# Recognition of a bacterial endonuclease by a nanobody

The target is a bacterial mRNA-degrading endonuclease, possibly a single domain of the full protein. The binder is a nanobody, whose three variable loops, CDR1 to CDR3, extend from a conserved framework.

Target sequence: MVNKNNSKATAKTKKYIPEKGDFIWVEFNPTKGHEQSGYRPAIVITPYENNSVTGLAVVCPITSKVKKYIFEVAFNSTEISGAILVDQLRSIDIKNRKIKFIEKASNKTIADTVGKALALIGS

Starting nanobody: EVQLVESGGGLVQPGGSLRLSCAASDYTSSIDRMGWYRQAPGKGREFVAAIFSDGLTAYADSVKGRFTISRDNSKNTVYLQMNSLRAEDTAVYYCAASEDGWTPAAYWGQGTQVTVSS

Predicted starting complex, target first:
């Protein structure tokens, strides 16, 4: 039983900390007092424990333009579809940037993404 | 250092179309995000549309389905096709660019006036 799926009692806290496997919308150009900012999709690859303590999360951006590059992970989920660009991973500030949850990635998509990230860093 | 030059603004009737262009020059590194912002008199500057070097596009809700952003990466030139124009689209339109697509735009054009009026 995963506490995120059974967190009905905690839904009222309104505090969202992204965690590994979350698809999210991330504000890419934060602006003050403006009517609307732009967002782009990404997947979170660092665990909740890291993200909550540091105020940072490592994400991979998502694009709709699939090019079948070796560090792309293609996926087709309920709310979102496209390709995860693992070679463009980066750390983002989750405390000062608007972030909105979309859905959880499948276990397969998470494993493929993390595996390719490990391949980029190590050999 | 990066220079952005907009063109294509003008006067158009409601329901009409315009195509804005913005060319970047004097760049020494790749430009990831290019986009358009607009500012009407007495209002703050608002996001209109953006396109990333990987082809991802983003639009403000107020322009979705009417405006289309496109880009020629080889020339770092961005275009905004504006269809079904309304009086509320009247504004100065600014081209903006960021070398890192995740940071605020560092380079801005001088702006081009779009006026939608009979």
């Amino acid at each position: 039983m995963v506490n995120k799926n059974n967190s009905k009692a905690t839904a009222k806290t309104k505090k969202y900390i992204p965690e590994k496997g979350d698809f999210i919308w991330v504000e890419f150009n934060p602006t003050k007092g403006h009517e609307q900012s732009g967002y782009r999709p990404a997947i979170v690859i660092t665990p909740y424990e890291n993200n909550s303590v540091t105020g940072l999360a490592v994400v991979c951006p998502i694009t709709s333009k699939v090019k079948k590059y070796i560090f792309e992970v293609a996926f087709n989920s309920t709310e979102i579809s496209g390709a995860i660009l693992v070679d463009q991973l980066r750390s983002i500030d989750i405390k000062n940037r608007k972030i909105k949850f979309i859905e959880k990635a499948s276990n397969k998509t998470i494993a493929d993404t993390v595996g390719k990230a490990l391949a980029l860093i190590g050999s | 250092e990066v220079q952005l030059v907009e063109s294509g603004g003008g006067l158009v009737q409601p329901g009409g179309s315009l195509r804005l262009s913005c060319a970047a020059s004097d760049y020494t590194s790749s430009i990831d995000r290019m986009g358009w912002y607009r500012q009407a008199p007495g209002k703050g500057r608002e996001f209109v549309a953006a396109i990333f070097s990987d082809g991802l596009t983003a639009y403000a809700d107020s322009v979705k389905g009417r405006f289309t952003i496109s880009r020629d990466n080889s020339k770092n030139t961005v275009y905004l096709q504006m269809n079904s124009l309304r009086a509320e689209d009247t504004a100065v339109y600014y081209c903006a660019a960021s070398e890192d697509g995740w940071t605020p735009a560092a380079y801005w054009g001088q702006g081009t006036q779009v006026t939608v009026s009979s």

The site spans strands and loops of the target. The strands contribute the basic R40 and R90 and nonpolar residues such as V26, P41, V59, P61, L85 and I92. The loops contribute F28 to P30, H34 to G38, and R97, among others. Both chains are numbered sequentially, without an antibody numbering scheme.

All structures and binding outcomes described here come from computation, not measurement. Each candidate carries one replacement in the nanobody and is compared with the reference, the best design up to that point.

## G101S in CDR3

G101 has no side chain and only grazes target F28. Introduced into the starting design, G101S produces a predicted gain in binding, and the candidate becomes the reference.

The serine forms a hydrogen bond with target R40. Its neighbour W102 gains contact with target F28 and V59, and framework F47 makes a backbone hydrogen bond with target Q36, although L56 loses touch with target P41. The benefit may come from the new polar contact, or from a small side chain steadying a loop that glycine leaves flexible.

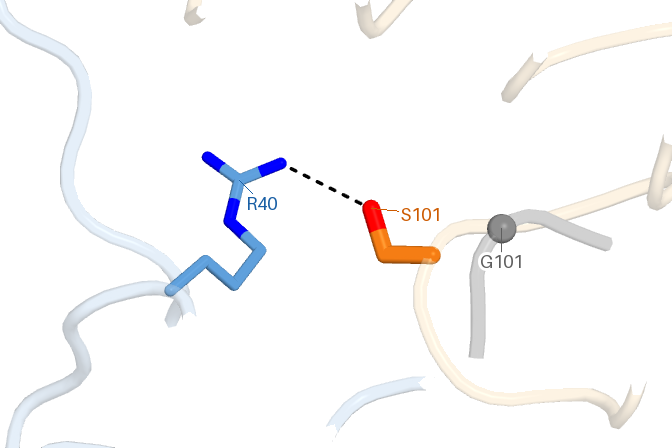
G101S beside target R40, with the old side chain in gray, the new one in orange and target residues in blue. Dashes in these pictures mark polar contacts in a single prediction; the description keeps to bonds found in a majority of the models.

## D100S in CDR3

D100 forms a salt bridge with target R90. If D100S is tested, it should come out far behind the reference.

Serine barely reaches R90, and W102 loses its contact with target F28, while L56 regains target P41. A short, neutral hydroxyl is probably a poor substitute for a carboxylate opposite arginine.

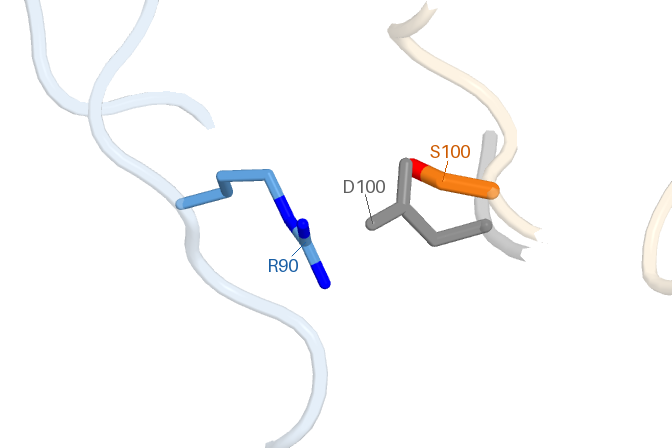
Close-up of D100S with target R90.

## F52L in CDR2

F52 lies against target F28 and R40. The computed verdict on F52L is greatly reduced binding.

No reliable bound arrangement emerges, so the new contacts are unknown. Leucine keeps the hydrophobic character but may lack the flat shape that lets a phenyl ring fit against both an aromatic ring and an arginine.

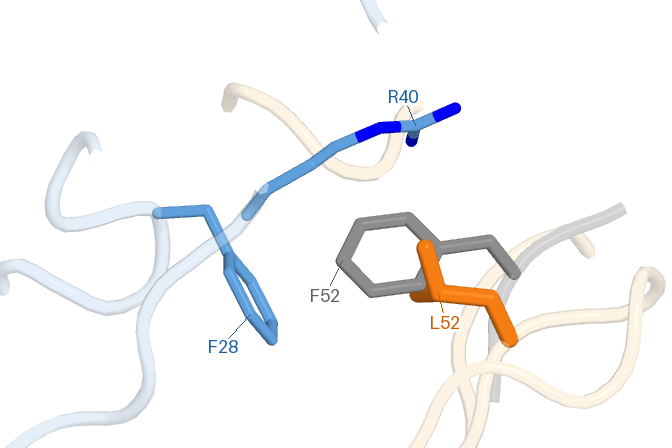
Close-up of F52L with target F28 and R40.

## F52W in CDR2

F52W puts a larger ring system in place of the phenyl group that meets target F28 and R40. Introduced into the reference, it produces a large predicted loss in binding.

The complex cannot be modelled with confidence. Aromatic character alone appears insufficient, perhaps because the space between these target side chains cannot accept an indole.

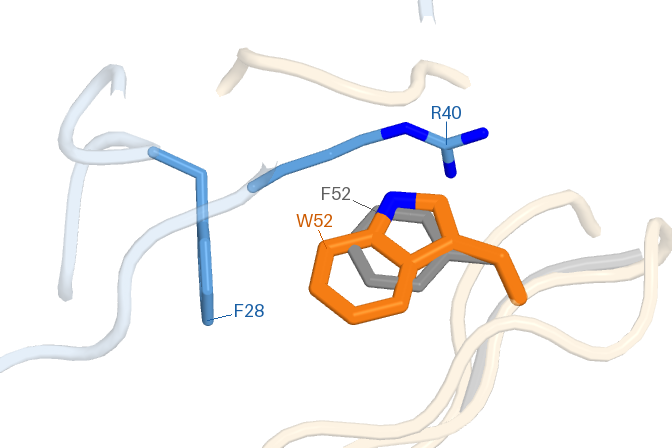
Close-up of F52W with target F28 and R40.

## D54N in CDR2

In the reference, D54 makes a salt bridge with target R40 and rests against target T63 and L85. If D54N is tested, it is expected to fall far behind.

The candidate has no dependable placement on the target. Asparagine is nearly the same size as aspartate but neutral, which points to the lost charge as the likely cause.

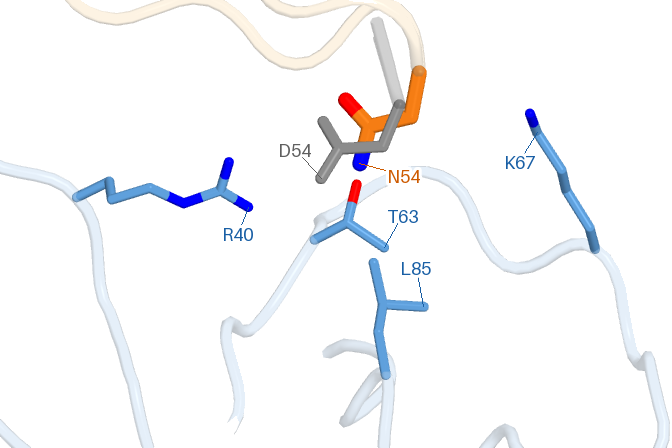
D54N laid onto the earlier design's pose, with target R40, T63, K67 and L85.

## A50M in CDR2

The methyl group of A50 touches target F28. The predicted verdict on A50M is much weaker binding.

How this candidate would sit is uncertain. Binder residues R33, F47, F52 and A58 also gather around F28, so a long methionine plausibly crowds the space that the target's ring occupies.

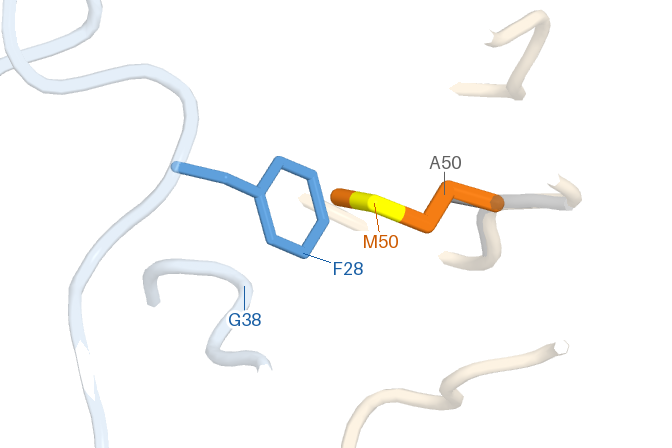
A50M laid onto the earlier design's pose, with target F28 and G38.

## W102S in CDR3

W102 contacts target V26, F28, R40, A42, V59, P61, R90 and I92, and makes a backbone hydrogen bond with target R97. Introduced into the reference, W102S produces a steep drop in predicted binding.

No convincing complex is obtained. Serine cannot cover the nonpolar side chains and arginine stems that the indole spans, so the replacement probably removes a central anchor.

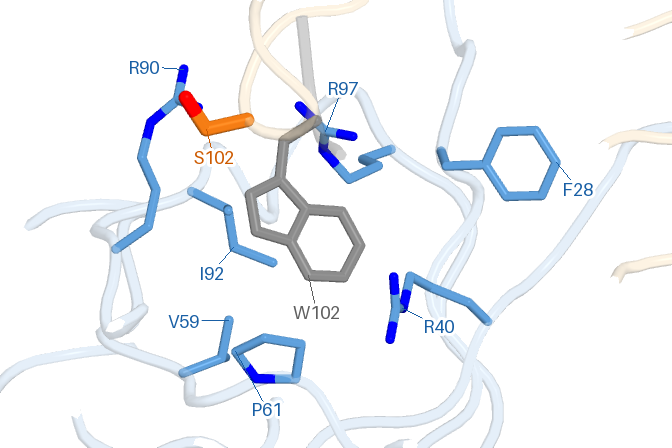
W102S laid onto the earlier design's pose, with target F28, R40, V59, P61, R90, I92 and R97.

## F52H in CDR2

F52H offers target F28 and R40 a smaller, more polar ring than the phenylalanine they touch. If tested, it should trail the reference by a wide margin.

The binding geometry is again unresolved. Taken with leucine and tryptophan, histidine suggests that this position needs the size, flatness and nonpolar surface of phenylalanine together.

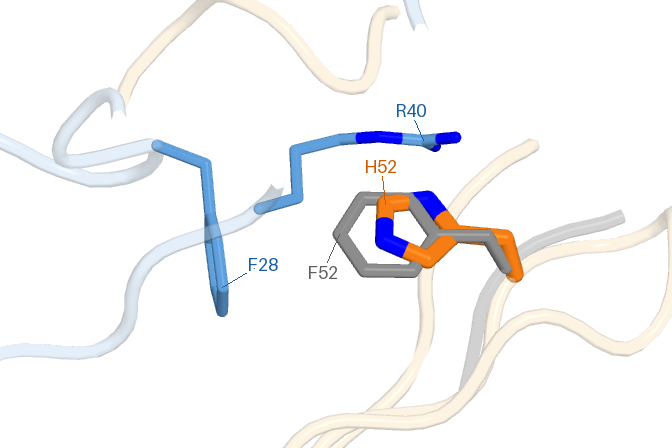
F52H laid onto the earlier design's pose, with target F28 and R40.

## S101R in CDR3

S101 is hydrogen-bonded to target R40 in the reference. The computed verdict on S101R is sharply reduced binding.

The model gives no trustworthy contacts. Arginine would bring bulk and positive charge next to R40, and either could disrupt a position that accommodates glycine and serine.

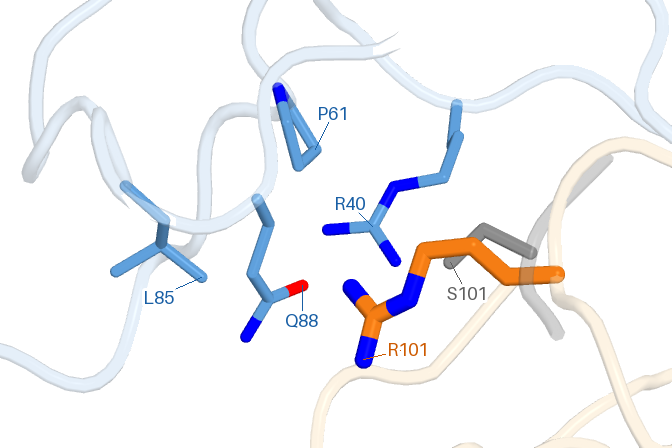
S101R laid onto the earlier design's pose, with target R40, P61, L85 and Q88.

## D54Y in CDR2

D54Y exchanges the carboxylate that pairs with target R40, next to target T63 and L85, for a phenol. Introduced into the reference, it produces a large loss in modelled binding.

The nanobody finds no well-defined position. Tyrosine can stack against arginine, but here that apparently cannot make up for the missing charge, and the ring may also be too large.

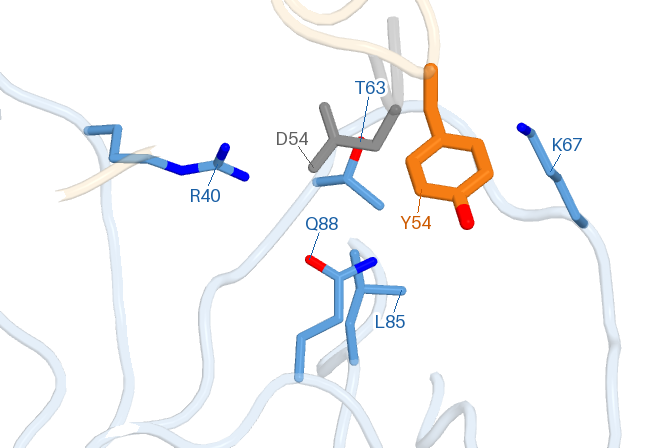
D54Y laid onto the earlier design's pose, with target R40, T63, K67, L85 and Q88.

## D54E in CDR2

D54E adds a methylene to the acidic side chain that meets target R40, T63 and L85. If tested, it should come out behind the reference.

Glutamate keeps the salt bridge and the L85 contact but not the contact with T63. S101 also loses its hydrogen bond to R40, and W102 parts from target F28. The predicted loss is milder than with the neutral replacements, suggesting that charge matters most and that the shorter aspartate places it better.

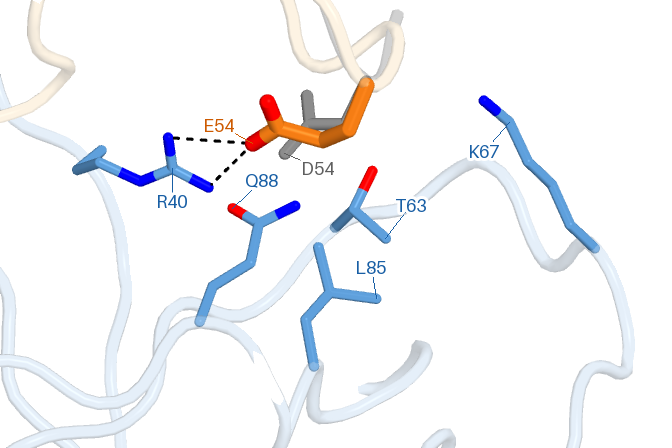
Close-up of D54E with target R40, T63, K67, L85 and Q88.

## L56N in CDR2

L56 leans against target R40. The predicted verdict on L56N is reduced binding.

Asparagine trades R40 for hydrogen bonds to target S64 and the backbone of target I62, along with contact with target T63. D54 loses T63, and W102 loses target V59. New hydrogen bonds must repay the cost of displacing water, and these seem to be worth less than nonpolar cover over R40.

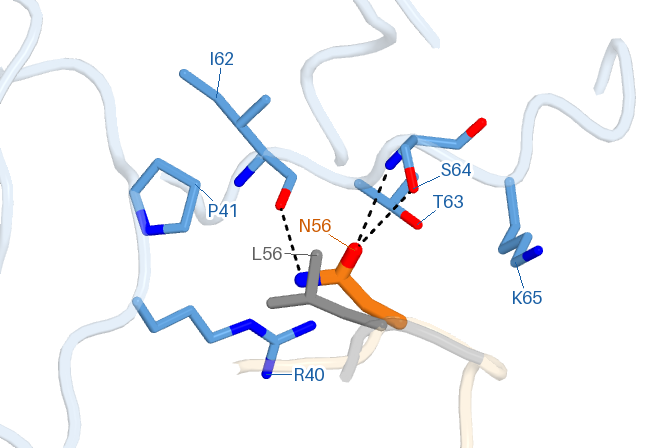
Close-up of L56N with target R40, P41, I62, T63, S64 and K65.

## D100Y in CDR3

D100Y places an aromatic ring where aspartate forms its salt bridge with target R90. Introduced into the reference, it produces a severe predicted loss in binding.

No credible bound structure results. Since a small and a large neutral residue both fare badly here, the negative charge is the likely requirement.

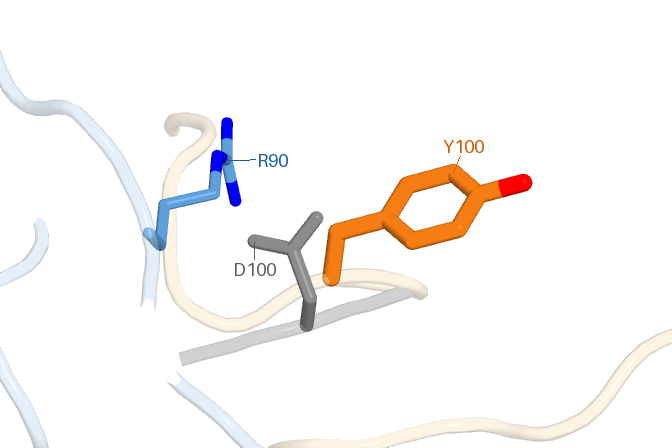
D100Y laid onto the earlier design's pose, with target R90.

## P104S in CDR3

P104 makes only glancing contact with target N29 and P30. If P104S is tested, it is expected to land far behind the reference.

The modelled complex is unreliable, and such light contacts do not explain so large an effect. Proline restricts the backbone and may hold CDR3 in the shape that presents D100 and W102.

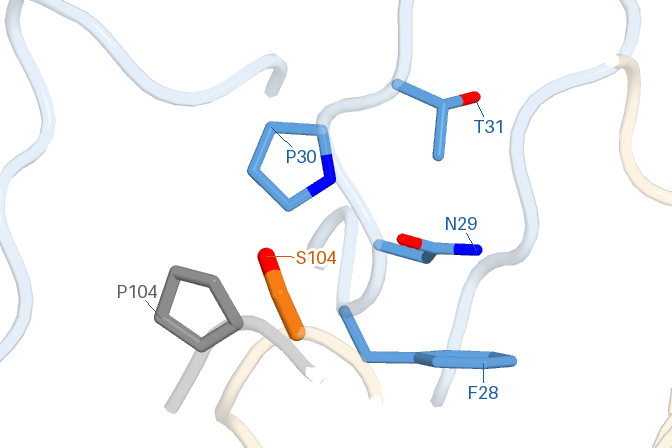
Close-up of P104S with target F28, N29, P30 and T31.

## T103I in CDR3

T103 just brushes target F28 and R90. The computed verdict on T103I is weaker binding.

Isoleucine retains only a faint contact with F28. W102 loses target V59, while L56 regains target P41. The larger side chain finds no new surface to bury and may disturb the loop, though the contacts do not establish a cause.

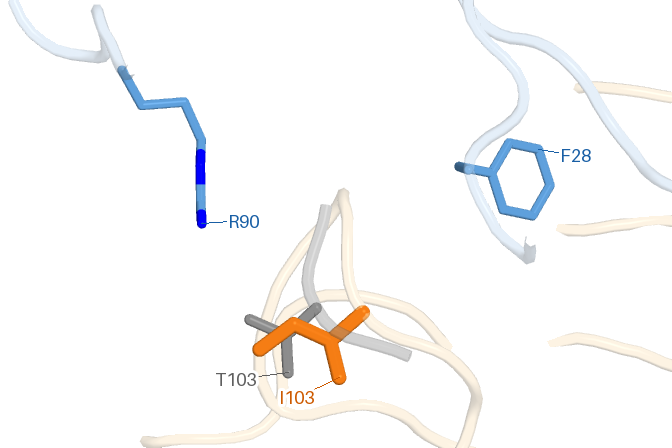
Close-up of T103I with target F28 and R90.

## T103A in CDR3

T103A trims the threonine that lightly touches target F28 and R90. Introduced into the reference, it produces essentially no net change in predicted binding, and T103 is retained.

Alanine skims target F28 and N29. L56 regains target P41, the bond between S101 and target R40 disappears, and W102 loses target V59 and I92. Threonine's hydroxyl thus seems dispensable. Because V59 is lost here too, that loss alone is unlikely to explain the isoleucine result.

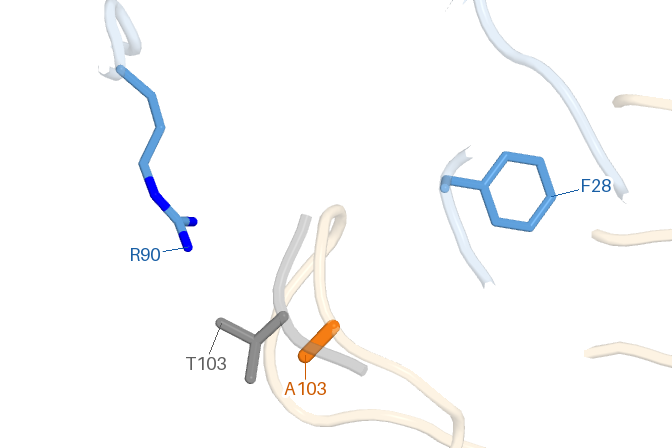
Close-up of T103A with target F28 and R90.

## L56Y in CDR2

L56Y substitutes an aromatic side chain for the leucine resting on target R40. If tested, it should come out far ahead, and this candidate becomes the reference.

Tyrosine lies against both R40 and target P41. A broad ring suits the flat guanidinium of arginine and the ring of proline, which may explain why it outdoes both leucine and asparagine. The predicted gain comes even though D54 loses target T63, W102 loses target V59 and S101 loses its hydrogen bond to R40, so none of those contacts appears essential.

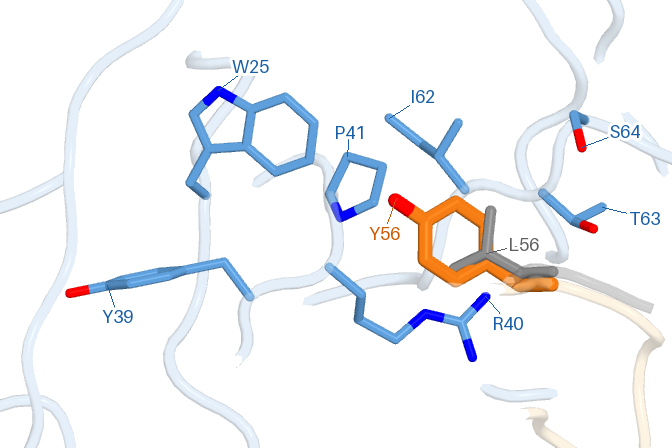
Close-up of L56Y with target W25, Y39, R40, P41, I62, T63 and S64.

## D54N in CDR2

With Y56 now in the reference, D54 still forms its salt bridge with target R40 and touches target L85. The predicted verdict on D54N in this setting is greatly reduced binding.

As before, the candidate cannot be placed with confidence. The nearby tyrosine apparently does not relieve the need for a negative charge opposite R40.

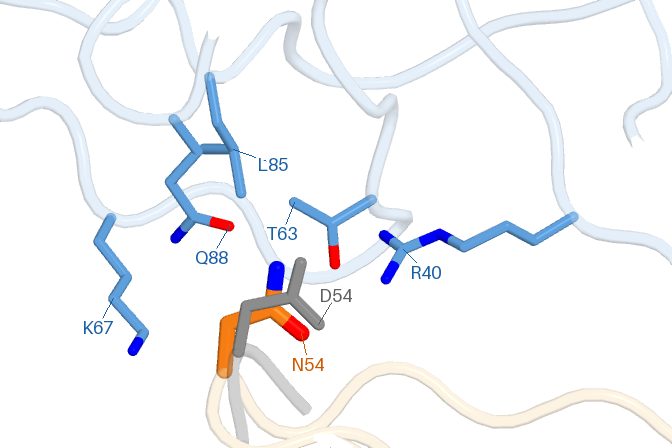
D54N laid onto the earlier design's pose, with target R40, T63, K67, L85 and Q88.

## The resulting design

The best design carries G101S and L56Y. It is predicted to bind far better than the starting nanobody, and its interface is modelled with confidence.

Final nanobody: EVQLVESGGGLVQPGGSLRLSCAASDYTSSIDRMGWYRQAPGKGREFVAAIFSDGYTAYADSVKGRFTISRDNSKNTVYLQMNSLRAEDTAVYYCAASEDSWTPAAYWGQGTQVTVSS

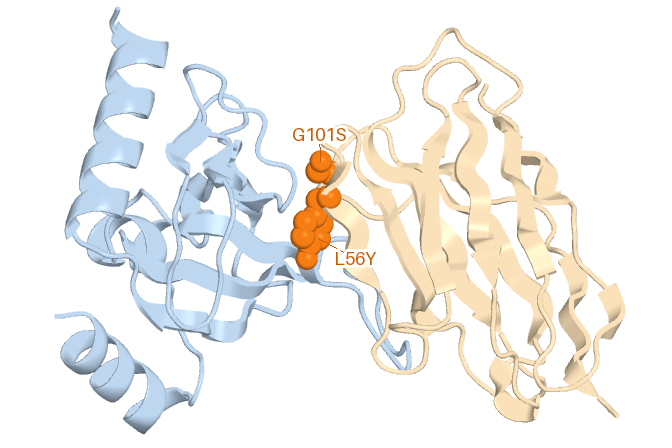
The whole final complex, with the target in pale blue, the nanobody in pale orange and the side chains that differ from the start as orange spheres.

## What this target asks of a binder

The predictions favor an interface built around target F28, R40 and R90. Each arginine is best met by an aspartate, with binder D54 opposite R40 and D100 opposite R90. Nonpolar contact comes from phenylalanine at binder position 52, against F28 and R40, and tryptophan at 102, across the patch that includes target V26 and I92. Tyrosine at 56 extends this cover over R40 and target P41.

Around these anchors, the predictions favor alanine at binder position 50, serine at 101, threonine or alanine at 103, and proline at 104. Binder R33, Y37, F47 and A58 also meet the target's loops in the model, but their importance is untested.

The changes to avoid, on the same computed evidence, are neutralizing either aspartate, lengthening D54, altering the ring of F52, shrinking W102, removing P104, and adding bulk at 50, 101 or 103. At position 56, the predictions favor a broad ring against R40 over a small polar group that makes hydrogen bonds elsewhere.